# Designing a minibinder against a bacterial plasmid stabilization protein

Target, a bacterial plasmid stabilization protein: MKIEIRSSLLKDIKKIQKAQKLRLEEVYLSLKECEEIAQIPNIKKLKGFENFYRIRIGDYRLGLAIEDDMVILLHFLHRKDIYKFFP

Starting minibinder: QIIEELNDLLQDAITAYLKFVSDTDDDDKSSSSIIRIIRRYQSILSKLRKLFKELSSSSSSSSSRTKELISAASDFIDFFEDQLKKKLKKVKRQ

Backbone model:
Amino acid sequence: MKIEIRSSLLKDIKKIQKAQKLRLEEVYLSLKECEEIAQIPNIKKLKGFENFYRIRIGDYRLGLAIEDDMVILLHFLHRKDIYKFFP
Amino acid sequence: QIIEELNDLLQDAITAYLKFVSDTDDDDKSSSSIIRIIRRYQSILSKLRKLFKELSSSSSSSSSRTKELISAASDFIDFFEDQLKKKLKKVKRQ
């Protein structure tokens, strides 16, 4: 999959703990290797939005959008915080 | 075109950073092994910074989106360098 990274994700990565960075690495590599987003475990489309998805990673959520076969990574935050900023 | 190249560079930097975190997350590795890993990522980051400077100098009169991406990439490269220095100091004190 083609991936685009937004500055908001970079800010999130700098603030998370090592354990969450390791989990993020695994999912990021899976996104790069996969041919279809539906192959990613624990992914759900956000209700009420056309192209926004989230991937559950423990208590954290990876927020993304899909546009023209590009995966746009937007946020990686705790489930209690992510919907304050994402979408 | 410049936005795509900057985004590719940013993905390379993030991939390298996350892999650096993973590669140095082993309490069983000796200090000399961890130092060797850190030096490898310092070399990688030096190459990425060089590419970033070449890309950013070619886009001096660019859009607001391009300027934001340049700023974010620069900030992340600086962050990664700081993390490498901190890890190296920590390992050498042990």

All structures and binding outcomes described here are computational predictions, and none has been measured.

1. Q11H, in the binder's first helix, is predicted to bind worse than the starting design. Q11 hydrogen-bonds to the backbone of target I3 and lies against I3 and I5. Histidine still touches I3 and adds packing and a hydrogen bond with target Y28, but gives up the backbone bond and I5. The exchange suggests that a hold on the target's strand is worth more here than reaching Y28. The starting design remains the running best.

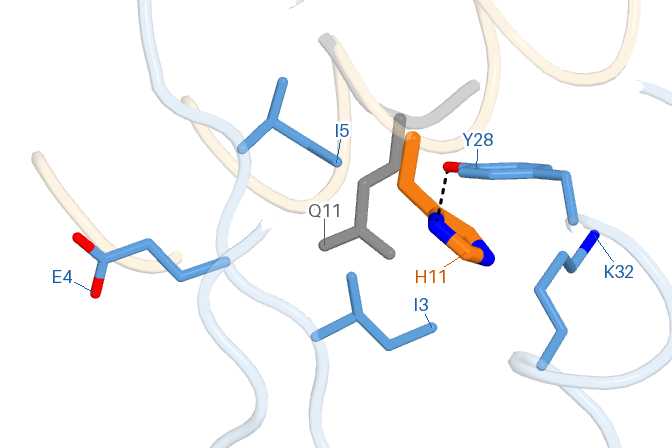
Q11H near target I3, I5 and Y28, with the old side chain in gray, the new one in orange and target residues in blue. Each close-up shows one of several predicted models, with close polar atoms joined by dashes; the text counts only contacts that most of the models share.

2. With T15W, also in the first helix, the modelled interaction gets weaker. Threonine only grazes target Y28, whereas tryptophan rests against both Y28 and E25. Across the interface, binder A72 loses contact with target S7. The bulky ring may gain its surface at the expense of fit elsewhere, and the edit is dropped.

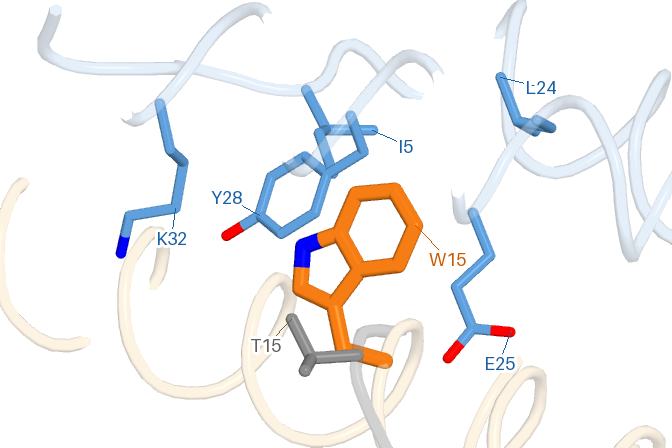
T15W beside target E25 and Y28.

3. S22H, late in the first helix, leaves predicted binding about the same. Serine scarcely reaches target L22 and E25. Histidine lies against both, and binder V21 also comes into contact with target L22. The added packing brings no clear benefit, so serine stays.

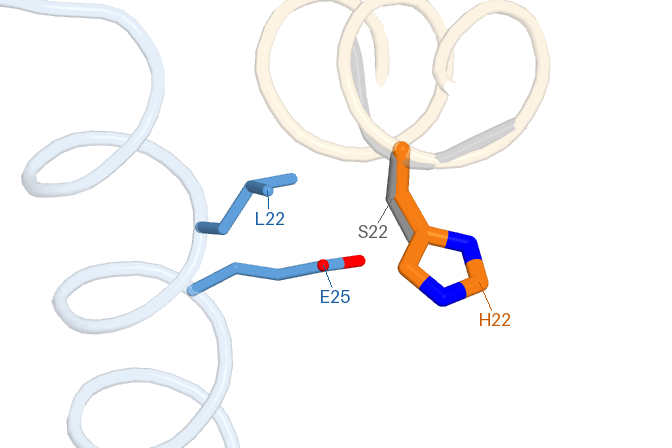
S22H beside target L22 and E25.

4. The design carrying N7Q, early in the first helix, is predicted to bind better. Asparagine hydrogen-bonds to the backbone of target I3 and I5 and touches E4. Glutamine keeps the I5 bond and the E4 contact, releases I3, and adds packing against I5. Its extra methylene plausibly lets the amide meet the strand more comfortably while covering a hydrophobic neighbour. This design becomes the running best.

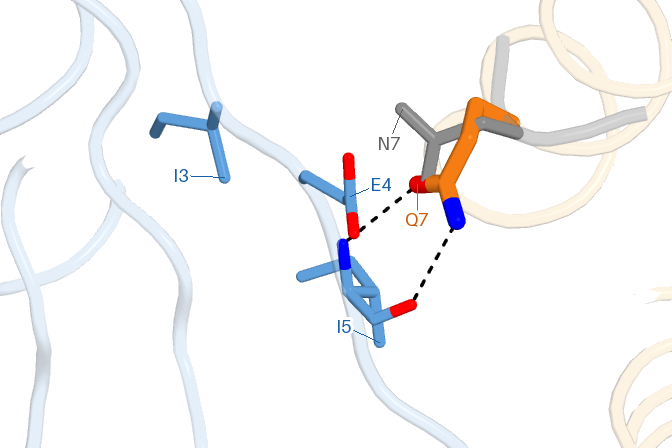
N7Q alongside target I3, E4 and I5.

5. L18N makes the modelled interaction much weaker. From the first helix, leucine packs against target K21 and E25, whose charged tips sit on hydrocarbon stems. The asparagine variant cannot be placed reliably on the target, so its contacts are unknown. A small polar amide is probably a poor cover for those stems, and it also favors a helix less than leucine does. L18 is retained.

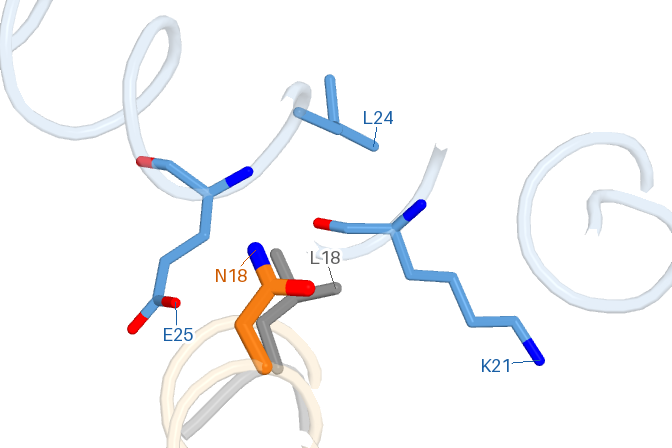
L18N near target K21 and E25, with the variant laid onto the earlier design's pose.

6. Predicted binding is essentially unchanged by Y17F in the first helix. Tyrosine packs against target I13 and K21 and hydrogen-bonds to K21. Phenylalanine lacks the hydroxyl and loses that bond, yet preserves the packing. The ring therefore seems to supply most of what this position contributes. The running best keeps Y17.

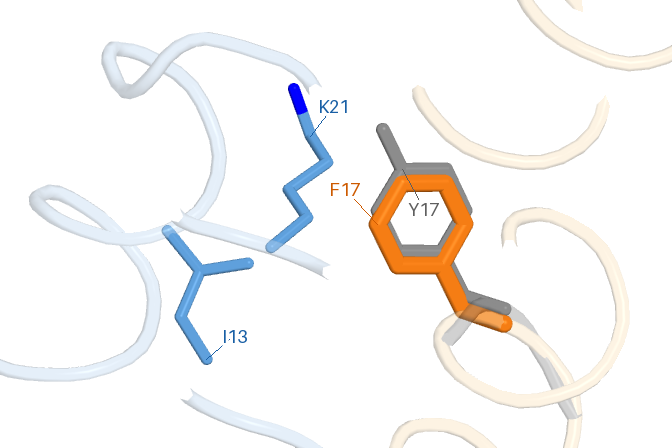
Y17F beside target I13 and K21.

7. K29M, in a binder loop, is predicted to bind worse. Neither lysine nor methionine makes lasting contact with the target, so the contacts do not explain the result. The edit removes a positive charge and might affect the binder's own conformation, but that is conjecture. It is not carried forward.

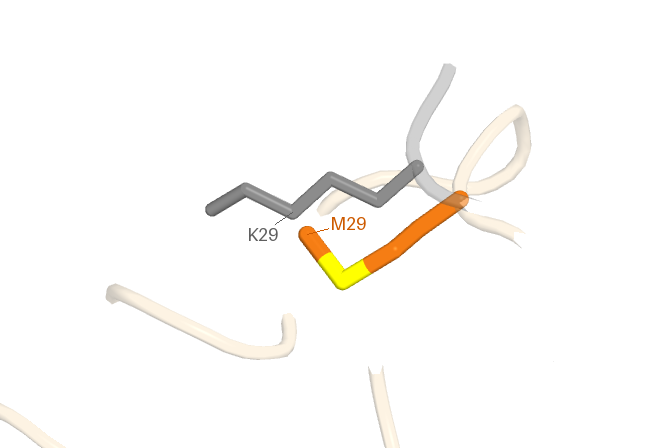
K29M, with no target residue close enough to be drawn.

8. The modelled interaction gets stronger with I14L, midway along the first helix. Isoleucine packs against target I5, L10 and I13, while leucine keeps I5 and I13 and trades L10 for Y28. Some neighbouring contacts disappear: binder Q7 no longer packs on target I5, Q11 loses a hydrogen bond that the running best makes to Y28, and Y17 leaves I13. Both side chains are hydrophobic and equal in size, which points to shape, although the contacts do not reveal the source of the gain. The new running best carries N7Q and I14L.

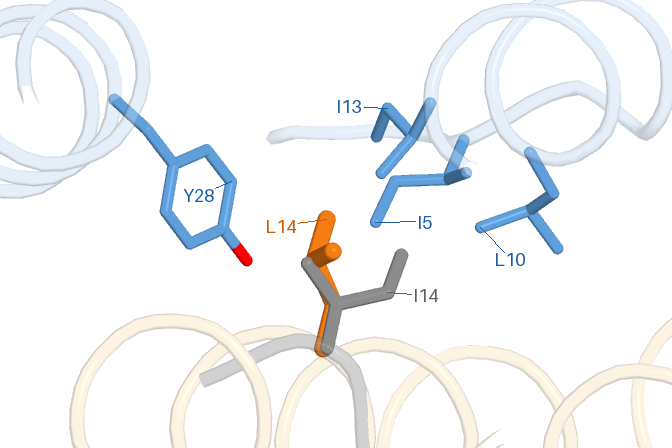
I14L among target I5, L10, I13 and Y28.

9. F79L, in the binder's third helix, is predicted to bind much worse. Leucine touches target K14 as phenylalanine does, but the binder shifts on the target. Binder Q7 loses its contact with target E4 and its backbone bond to I5, and Q11 comes off I5. New contacts, including a salt bridge from binder D8 to target K2, fail to compensate. The broad aromatic ring may help set the binder's orientation, and F79 stays.

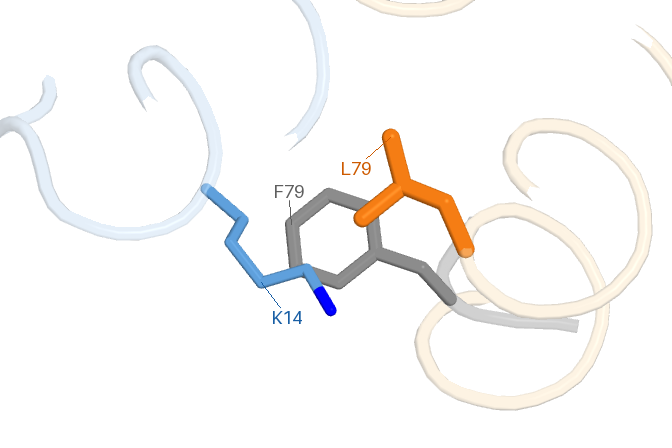
F79L beside target K14.

10. Q11H, now made in the first helix of the design with Q7 and L14, leaves the modelled interaction about as strong as that of the running best. This time histidine preserves glutamine's backbone bond to target I3 and its packing on I3 and I5, while adding packing and a hydrogen bond with Y28. Together with design 1, this suggests that keeping the strand contacts is what matters and that Y28 adds little from this position. Q11 is kept.

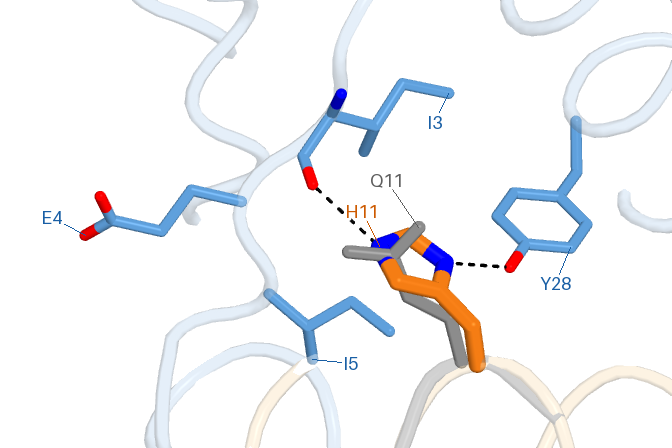
Q11H near target I3, I5 and Y28 in the binder carrying Q7 and L14.

11. With L14Y in the first helix, the design is predicted to bind far worse. Tyrosine retains leucine's contacts with target I5 and Y28, loses I13, and reaches E4 and the backbone of I5. The binder moves, and its Q7 loses the hydrogen bond to that same backbone, along with the E4 contact. Binder Q11 also leaves I5. Despite new polar links to target K2 and K32, the large ring appears to displace a better arrangement. The edit is discarded.

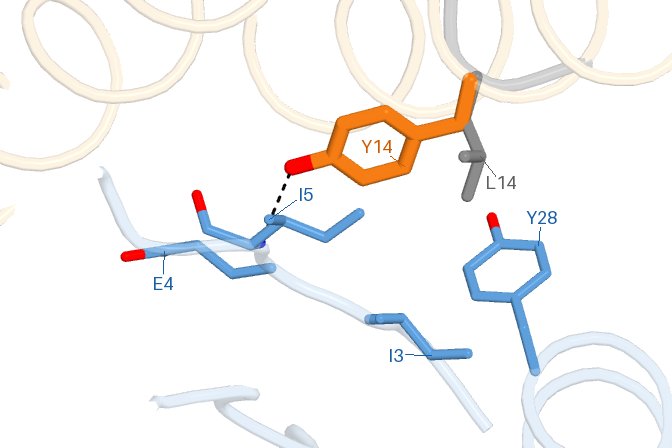
L14Y near target E4, I5 and Y28, with the old binder laid onto the new pose.

12. Y17D greatly weakens the modelled interaction. In the running best, this first-helix tyrosine packs against target K21 and hydrogen-bonds to it. Aspartate could in principle pair with the lysine, but no dependable binding arrangement emerges. Since phenylalanine is tolerated in design 6, the likely problem is replacing a broad nonpolar surface with a short, charged group. Tyrosine remains.

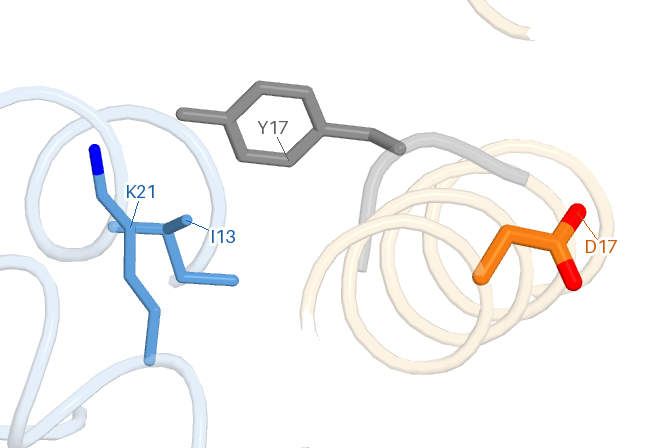
Y17D near target I13 and K21, with the variant laid onto the earlier design's pose.

13. S22G makes no appreciable difference to predicted binding. In the running best, this first-helix serine hydrogen-bonds to target E25. Glycine loses the bond and only brushes target L22, and binder L14 slips away from target Y28. With histidine also neutral here, the position appears to contribute little. The running best is unchanged.

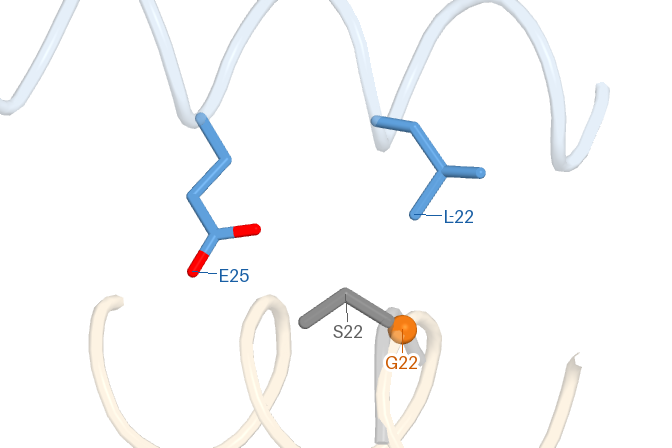
S22G near target L22 and E25.

14. The L14V design is predicted to bind about as well as the running best. Of leucine's partners, target I5, I13 and Y28, the smaller valine keeps only I5. Nearby in the first helix, binder Q11 regains its bond to Y28 and Y17 returns to I13, while S22 loses its bond to E25. The neighbours may make up for the smaller side chain. Direct packing on Y28 thus seems dispensable, and why isoleucine fares worse than leucine remains unexplained. L14 is retained.

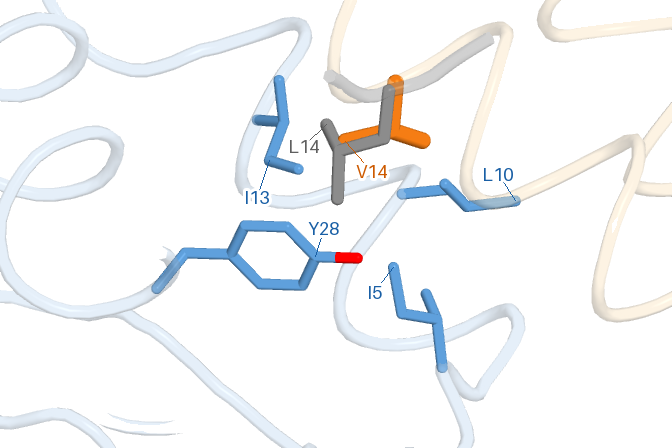
L14V among target I5, L10, I13 and Y28.

15. The modelled interaction becomes far weaker with L10D. This leucine in the binder's first helix sits against target I5 and the target's own L10. With aspartate, the prediction settles on no trustworthy placement. Burying a carboxylate against hydrocarbon side chains would strip away its water without supplying a polar partner, which probably accounts for the loss. The edit is rejected.

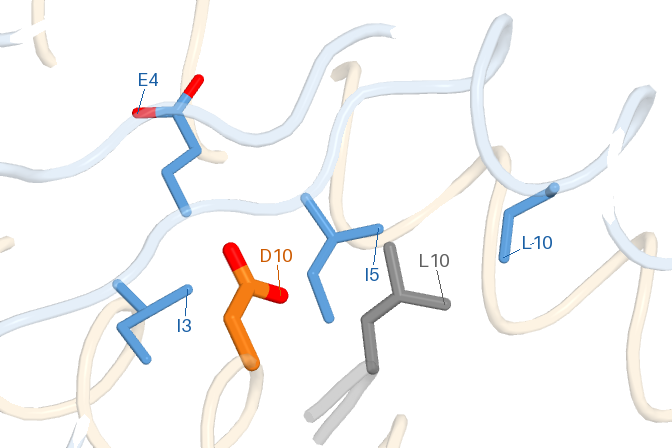
Binder L10D near target I5 and L10.

16. F76A, in the third helix, is predicted to bind much worse. Phenylalanine packs against target L10, whereas alanine hardly reaches L10 or I5. The binder shifts, bringing its F79 and F80 onto target L10, and the backbone bonds from binder Q7 to target I5 and from Q11 to I3 both disappear. Removing the ring seemingly leaves a gap that is filled only by pulling the first helix out of position. F76 stays.

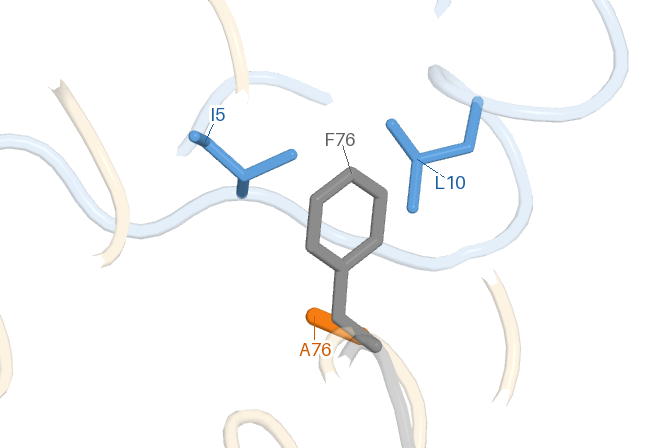
F76A near target I5 and L10, with the old binder laid onto the new pose.

17. Q83L, further along the third helix, weakens the modelled interaction. Glutamine makes only glancing contact with target K21, and leucine has no consistent partner. Binder Y17 gains packing on target I13, but L18 loses K21 and S22 loses its bond to E25. The effect may be indirect, through the first helix, though the contacts leave the cause uncertain. The edit is not kept.

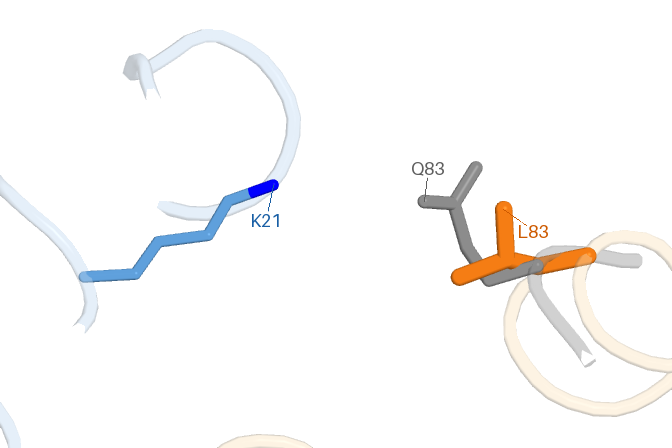
Q83L near target K21.

The overall best is design 8, which carries N7Q and I14L. It is predicted to bind far better than the starting design, and its interface is modelled with confidence.

Final minibinder: QIIEELQDLLQDALTAYLKFVSDTDDDDKSSSSIIRIIRRYQSILSKLRKLFKELSSSSSSSSSRTKELISAASDFIDFFEDQLKKKLKKVKRQ

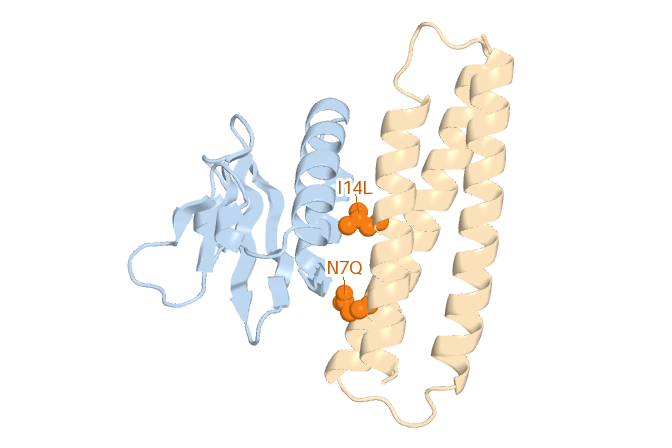
The final complex, with the target in pale blue, the binder in pale orange and the side chains that differ from the start as orange spheres.

For this target, the predictions favor a hydrophobic centre bordered by hydrogen bonds to the strand running through target I3 and I5. Glutamine is preferred to asparagine at binder position 7. Position 11 takes glutamine, or histidine when the strand contacts survive. The centre calls for leucine at binder position 10, leucine or valine at 14, and phenylalanine at 76, together covering target I5 and L10.

The target's lysines appear to welcome nonpolar cover: tyrosine or phenylalanine at binder position 17 and leucine at 18 against K21, and phenylalanine at 79 against K14. Salt bridges from binder D25, R65 and D75 to target K18, E4 and K14, respectively, are present in the final model, but no edit tests their value. Binder position 22 is permissive.

The predictions disfavor short polar or charged side chains at binder positions 10, 17 and 18, large rings at 14 and 15, and smaller replacements for F76 and F79. They also favor leaving K29 and Q83 in place, although these make little or no contact. Above all, they favor preserving the hydrophobic packing and the hold on the target's strand over collecting new contacts at the edges.